Designing a nanobody against a mycobacterial WXG100 protein

A protein surface that mixes hydrophobic and charged side chains poses a double problem. A binder must cover the nonpolar groups while compensating any charges that it cuts off from water. The target here, a WXG100 family type VII secretion target from Mycobacteriaceae, presents such a surface along its helices.

Target sequence: MTVLHARFSEMIAAAERLIQGSEAVKSRYGSTKTDVEQLLQGSWKGIAPEVHTELWEDWDEGFELVQTAMTEMAMKIIAAAKDFRRASSEL

Starting nanobody: EVQLQASGGGLVQPGGSLRLSCAASGIILSDALVSWYRQAPGKQREVVATIFVNGKTAYQDSVEGRFTISRDMAKNTVYLQMNSLKPEDTAVYFCNADLTDENGRTYWGQGTQVTVSS

Co-folded model of the target and the binder:
């Protein structure tokens, strides 16, 4: 890995893209959840209420974990960019 | 000469709120990437919240939903609104500004103590 050659602005742009990606995941999850709930209320057959509840809880956890990971990575990239800038200015 | 002044720390009870301020002179904060860091006793300094030049924000997972970073361009000030404070939020909080161009520099404010007593 050659992060030592990355420019500050490039690292910050990567972090911004991760934040944008996390927002997109949240938005898509929200609209998907609404669509599934509408199907289950009126049209869905073959799924027992208990199975539906457990499946939805698993999906909630999964999407939350992805959003958290993307945001955490973005914050680490920002911190690294600042550390590299600081180290470079001391030379 | 660039100066950042962080203020607004104090002692609060769990569930309380504080607003930290980072006022700047010599630099326009809306043109900078501005972050709040904190350092708890015995731990490394960690970034808590960032506001990008384009106005987007990012938060550490442990504070998302409770803390809000914002800026007031007329006062050249960045804020950290901290709600629903917990004992684990106890730390010295620092503000930091980075100009994002190739020749840009990093500027730090002095820390302000936040203590949440149970």
């Amino acid at each position: 890995m050659t992060v030592l050659h990355a420019r500050f602005s490039e690292m910050i742009a990567a972090a911004e893209r991760l934040i944008q990606g996390s927002e997109a995941v949240k938005s898509r999850y929200g609209s998907t959840k609404t669509d599934v709930e509408q199907l289950l209320q009126g049209s869905w057959k073959g799924i027992a209420p208990e199975v539906h509840t457990e499946l939805w809880e698993d999906w909630d956890e999964g999407f939350e974990l992805v959003q958290t990971a993307m945001t955490e990575m973005a914050m680490k990239i920002i911190a690294a960019a600042k550390d590299f800038r600081r180290a470079s200015s001391e030379l | 000469e660039v100066q950042l002044q962080a203020s607004g720390g104090g002692l609060v009870q769990p569930g309380g709120s504080l607003r930290l301020s980072c006022a700047a002179s010599g630099i326009i904060l809306s043109d900078a990437l501005v972050s709040w860091y904190r350092q708890a006793p015995g731990k490394q300094r960690e970034v808590v919240a960032t506001i990008f030049v384009n106005g987007k924000t990012a938060y550490q997972d442990s504070v998302e939903g409770r803390f809000t970073i914002s800026r007031d361009m007329a006062k050249n000030t960045v804020y950290l609104q901290m709600n629903s404070l917990k004992p684990e939020d106890t730390a010295v909080y620092f503000c930091n500004a980075d100009l994002t161009d190739e020749n840009g520099r990093t500027y730090w404010g002095q820390g302000t103590q936040v203590t949440v007593s149970s």

The target site includes nonpolar F8, I12, A15, I19, M75 and I78, acidic E16 and E23, and basic K82 and R85, with R7 on a loop. The nanobody meets it with its three binding loops, CDR1 to CDR3, and part of its framework. All structures and outcomes here are computed rather than measured, with each design judged at its predicted interface. Each mutant is made from the best design so far, and its substitutions are carried forward only where stated.

Mutant 1. D101->Y + E102->Q removes two acids from CDR3. D101 makes a backbone hydrogen bond to target R85, and E102 forms a salt bridge with target R7. Predicted target engagement is reduced relative to the starting design. The mutant cannot be placed reliably, but losing negative charge near two arginines is a plausible cost.

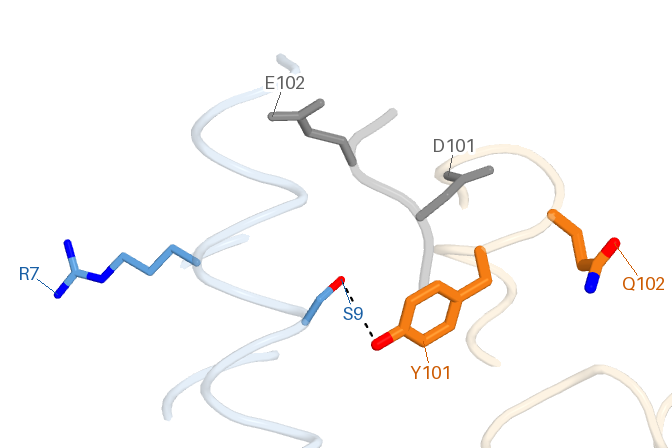
D101->Y + E102->Q near target R7 and S9, with old side chains in gray, new ones in orange and target residues in blue. Each close-up shows one of several predicted models, with close polar atoms joined by dashes; the text counts only contacts that most of the models share.

Mutant 2. F52->H changes the CDR2 ring that rests on target I12, A15, E16 and I78. The mutant is predicted to associate less readily than the starting design. Its position on the target is uncertain, though a smaller, more polar ring probably suits this largely nonpolar patch less well.

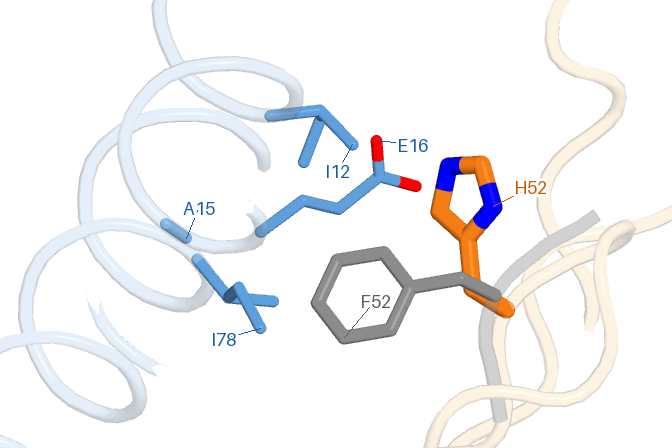
F52->H beside target I12, A15, E16 and I78.

Mutant 3. L33->Q + T57->M + T100->Y alters all three loops. L33 lies against target I12, T57 grazes target I19, and T100 contacts target F8. The mutant is predicted to bind worse. No dependable complex emerges, and added polarity at 33 or added bulk at 57 or 100 could each be responsible.

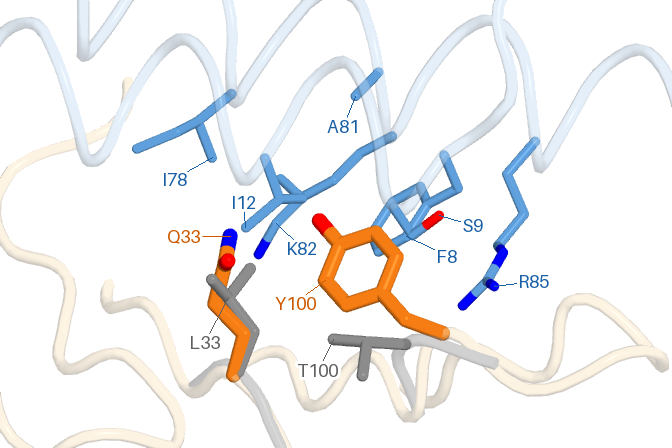
T100->Y + L33->Q overlaid on the earlier pose, with target F8, I12 and nearby residues.

Mutant 4. E102->W + G104->E replaces the CDR3 acid paired with target R7 and a glycine that just reaches target R85. Under these substitutions, modelled binding is worse. The new contacts are unresolved, but tryptophan cannot form a salt bridge, which may contribute.

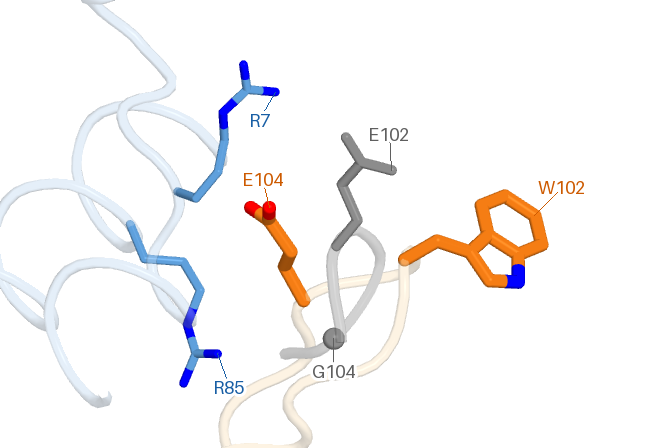
G104->E + E102->W near target R7 and R85.

Mutant 5. T100->M + G104->A enlarges two CDR3 residues, one against target F8 and the other at the edge of target R85. Predicted engagement improves, and both substitutions are kept. M100 spreads across target F8, S9 and I12, while A104 settles against target R85, which also gains a backbone hydrogen bond from binder R105. Flexible methionine and the added methyl group probably fill space at the interface, although their contributions cannot be separated.

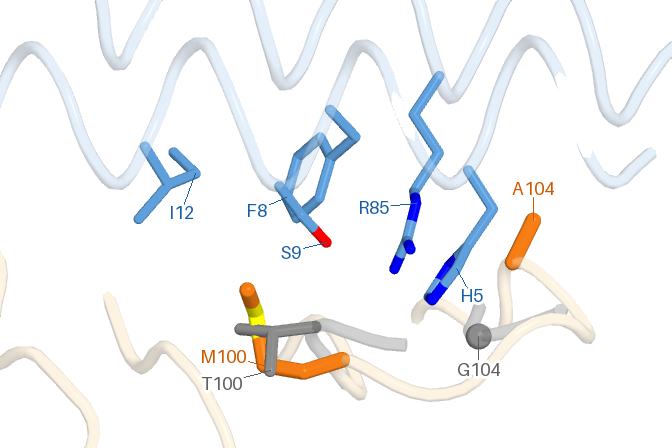
T100->M + G104->A with target H5, F8, S9, I12 and R85.

Mutant 6. L33->F + F52->Y + D101->R changes two residues that touch target I12, along with D101, whose backbone hydrogen bond now goes to target H5. The mutant is expected to associate far less readily than the best design so far. Without a trustworthy complex, crowding around target I12 and the reversal of charge in CDR3 remain only possible explanations.

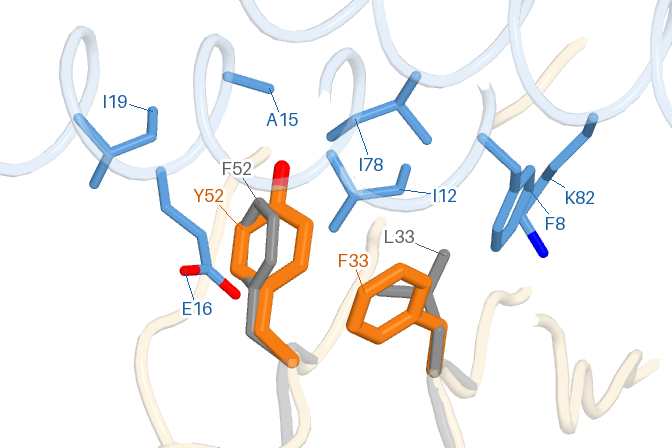
F52->Y + L33->F overlaid on the earlier pose, with target residues including F8, I12, E16 and I78.

Mutant 7. F52->N + K56->R + Y59->D lies within CDR2. F52 covers the patch around target I12, K56 touches target Q20 and pairs with target E23, and Y59 skims target M75. The mutant is predicted to bind far worse. Its placement is uncertain. Loss of the nonpolar ring is a likely contributor, since replacing F52 alone is also unfavorable in mutant 2.

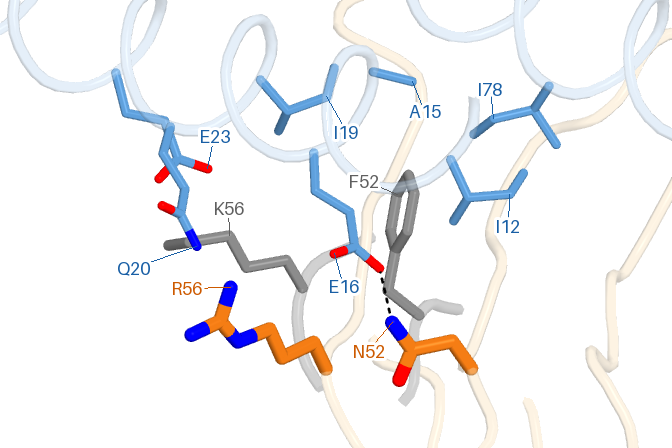
F52->N + K56->R with target I12, A15, E16, I19, Q20, E23 and I78.

Mutant 8. F52->I + D101->Y + E102->H replaces the same ring and two CDR3 acids that make backbone hydrogen bonds to target H5. With these substitutions, computed binding is far worse, and no clear binding mode appears. Branched isoleucine may be a poor substitute for a flat ring despite being hydrophobic, but the loss of both acids confounds that reading.

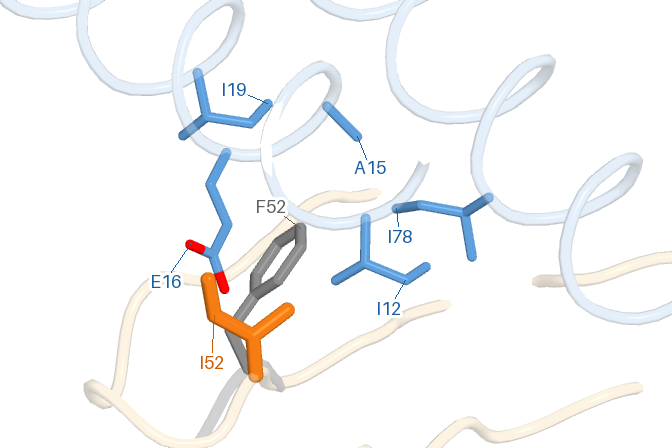
F52->I overlaid on the earlier pose, with target I12, A15, E16, I19 and I78.

Mutant 9. S35->E changes a CDR1 serine that hydrogen bonds to target K82. Predicted engagement improves, and E35 is carried forward. The hydrogen bond becomes a salt bridge, and this pairing of opposite charges is the likely source of the gain. Elsewhere, binder Y37 switches from packing to hydrogen bonding with target K82, K56 reaches target I19, and framework D61 hydrogen bonds to target T68. Binder T50 loses its packing on target I78, and R105 its backbone bond to target R85.

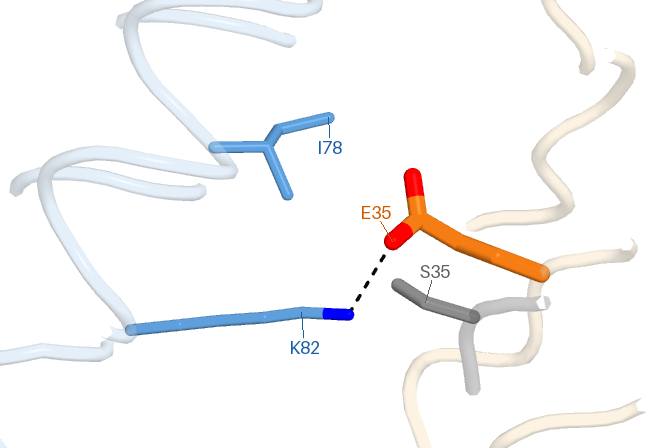
S35->E beside target I78 and K82.

Mutant 10. N54->S + A104->L alters a CDR2 residue hydrogen bonded to target E16 and the CDR3 alanine against target R85. The mutant is predicted to associate about as readily as the best design so far and is not kept. S54 preserves the hydrogen bond, and L104 reaches target L4, H5 and F8 as well as R85. Losses may offset this gain, including binder L33's contact with target I12 and binder L99's backbone bond to target R85.

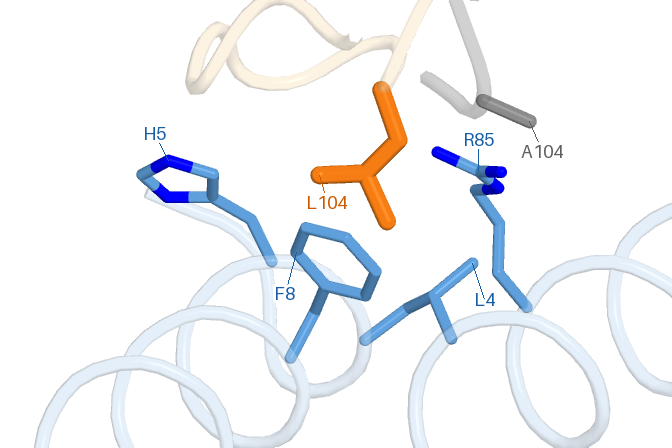
A104->L with target L4, H5, F8 and R85, the earlier binder overlaid on the new pose.

Mutant 11. E35->F puts an aromatic ring in place of the glutamate paired with target K82. The mutant is predicted to bind far worse. It has no reliable pose, but bulky phenylalanine offers the lysine neither glutamate's charge nor serine's hydrogen bond, which suggests that this position needs a polar partner.

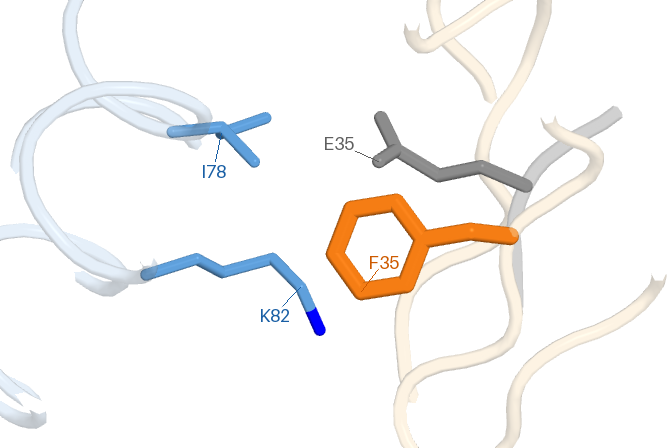
E35->F beside target I78 and K82.

Mutant 12. L33->Y + A58->L + M100->I reshapes nonpolar contacts in each loop. L33 meets target I12, A58 meets target I19, and M100 spans target F8, S9 and I12. Under these substitutions, predicted binding is far worse. The new arrangement is unclear, though larger or branched side chains may fit poorly against the helix.

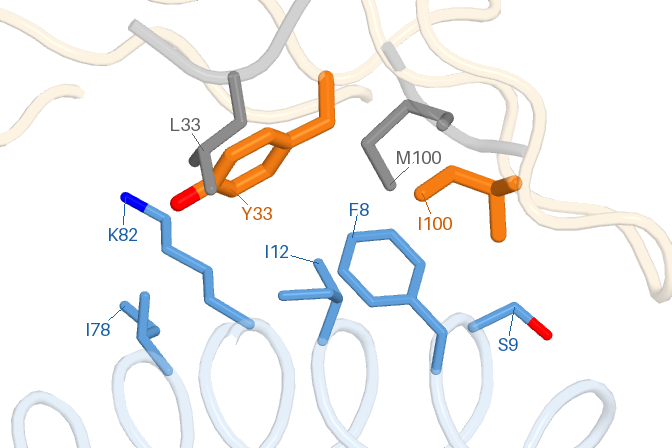
M100->I + L33->Y with target F8, S9, I12, I78 and K82.

Mutant 13. E35->D + N103->L + R105->H shortens the acid paired with target K82 and changes two CDR3 residues that only brush target R85. Predicted engagement is greatly reduced. D35 still forms the salt bridge, and L103 and H105 remain peripheral. Backbone bonds to target R85 are lost at binder L99 and D101 but gained at A104. A shifted CDR3 may matter, although the contacts do not clearly explain so large a drop.

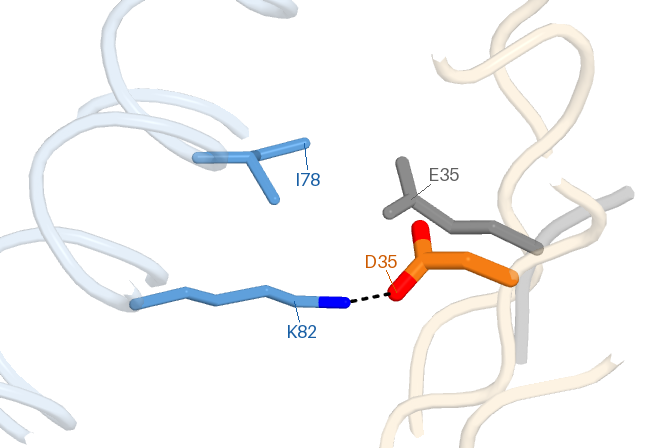
E35->D beside target I78 and K82.

Mutant 14. F52->K + L99->D introduces charges at the CDR2 position covering target I12 and I78 and at a CDR3 position with a backbone bond to target R85. The mutant is expected to associate far less readily. No convincing complex is found. Burying lysine on a nonpolar patch would probably be costly, though D99 may share the responsibility.

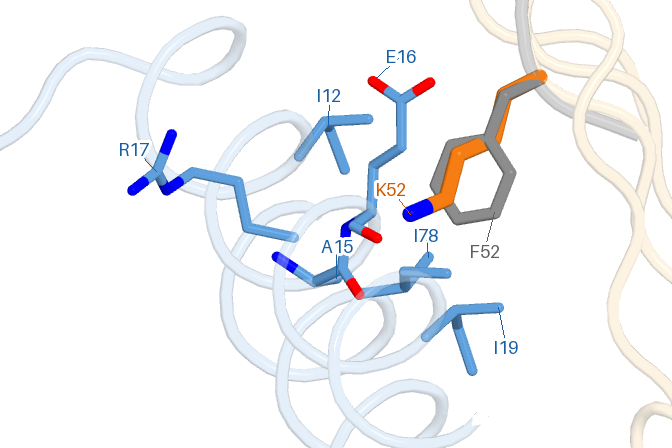
F52->K overlaid on the earlier pose, with target I12, A15, E16, R17, I19 and I78.

Mutant 15. N54->S + K56->R + T106->S affects CDR2 and CDR3. N54 hydrogen bonds to target E16, K56 lies along target I19 and Q20 and pairs with target E23, and T106 grazes target R85. The mutant is predicted to bind better, and all three substitutions are kept. R56 forms salt bridges with both target E16 and E23, while S54 retains its hydrogen bond and S106 stays marginal. Arginine's broad charged group plausibly explains the gain, although no mutant tests it alone. Its presence in mutant 7 suggests that it cannot outweigh disruption nearby.

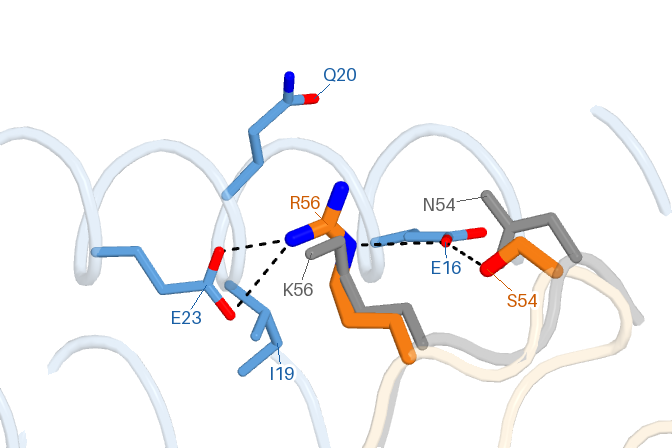
K56->R + N54->S with target E16, I19, Q20 and E23.

Mutant 16. E35->S + M100->L + A104->G restores two starting residues and exchanges the methionine on target F8 and I12. E35 pairs with target K82, and A104 makes a backbone bond to target R85. With these substitutions, modelled binding is worse. L100 and G104 keep the same contacts, whereas S35 offers only a hydrogen bond. The lost salt bridge is the likeliest cause, in agreement with mutant 9.

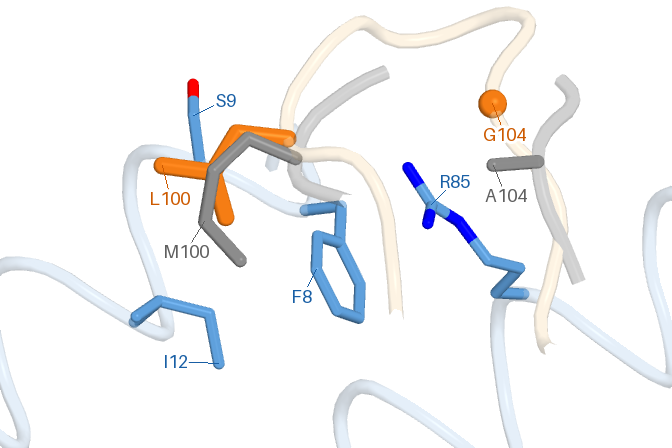
M100->L + A104->G with target F8, S9, I12 and R85.

Mutant 17. R56->D + D98->M changes the CDR2 arginine bridging target E16 and E23 and the CDR3 aspartate bridging target K82 and R85. Predicted engagement is greatly reduced. D56 brings a negative charge close to target E16, and M98 touches target F8, I12 and K82 without pairing with any charge. Repulsion and lost salt bridges probably outweigh the added nonpolar contact.

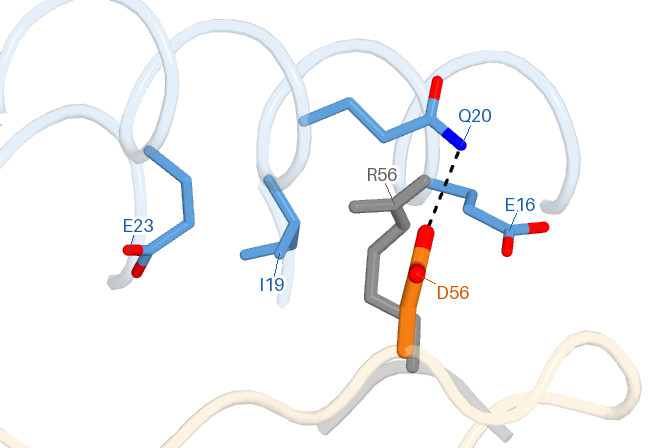
R56->D with target E16, I19, Q20 and E23.

The best design overall is mutant 15, which carries S35->E + N54->S + K56->R + T100->M + G104->A + T106->S. It is predicted to bind far better than the starting nanobody, and its interface is modelled with confidence.

Final sequence: EVQLQASGGGLVQPGGSLRLSCAASGIILSDALVEWYRQAPGKQREVVATIFVSGRTAYQDSVEGRFTISRDMAKNTVYLQMNSLKPEDTAVYFCNADLMDENARSYWGQGTQVTVSS

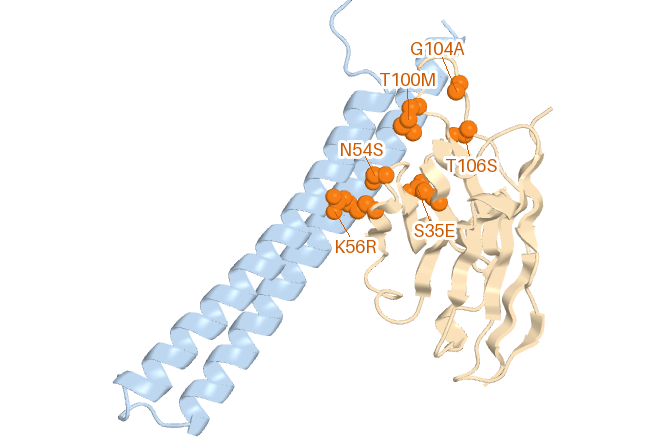
The final complex, with the target in pale blue, the binder in pale orange and side chains that differ from the start as orange spheres.

The predictions favor a binder that covers this target's nonpolar surface and matches the charges on either side. For packing, they favor phenylalanine at binder position 52 over target I12, A15, I19 and I78, and a flexible nonpolar residue such as methionine at 100 over target F8 and I12, supported by binder L33, V47 and A58. For charge, they favor glutamate at 35 and aspartate at 98 facing target K82, the latter also reaching target R85, and arginine at 56 facing target E16 and E23. A hydrogen bonding residue at 54 and backbone bonds from binder L99, D101 and A104 to target R85 reinforce this arrangement.

The predictions disfavor replacing binder F52 or placing a bulky nonpolar group at 35. Less directly, from combined substitutions, they also disfavor stripping acids from CDR3, putting an acid at 56, and enlarging 33 or 58.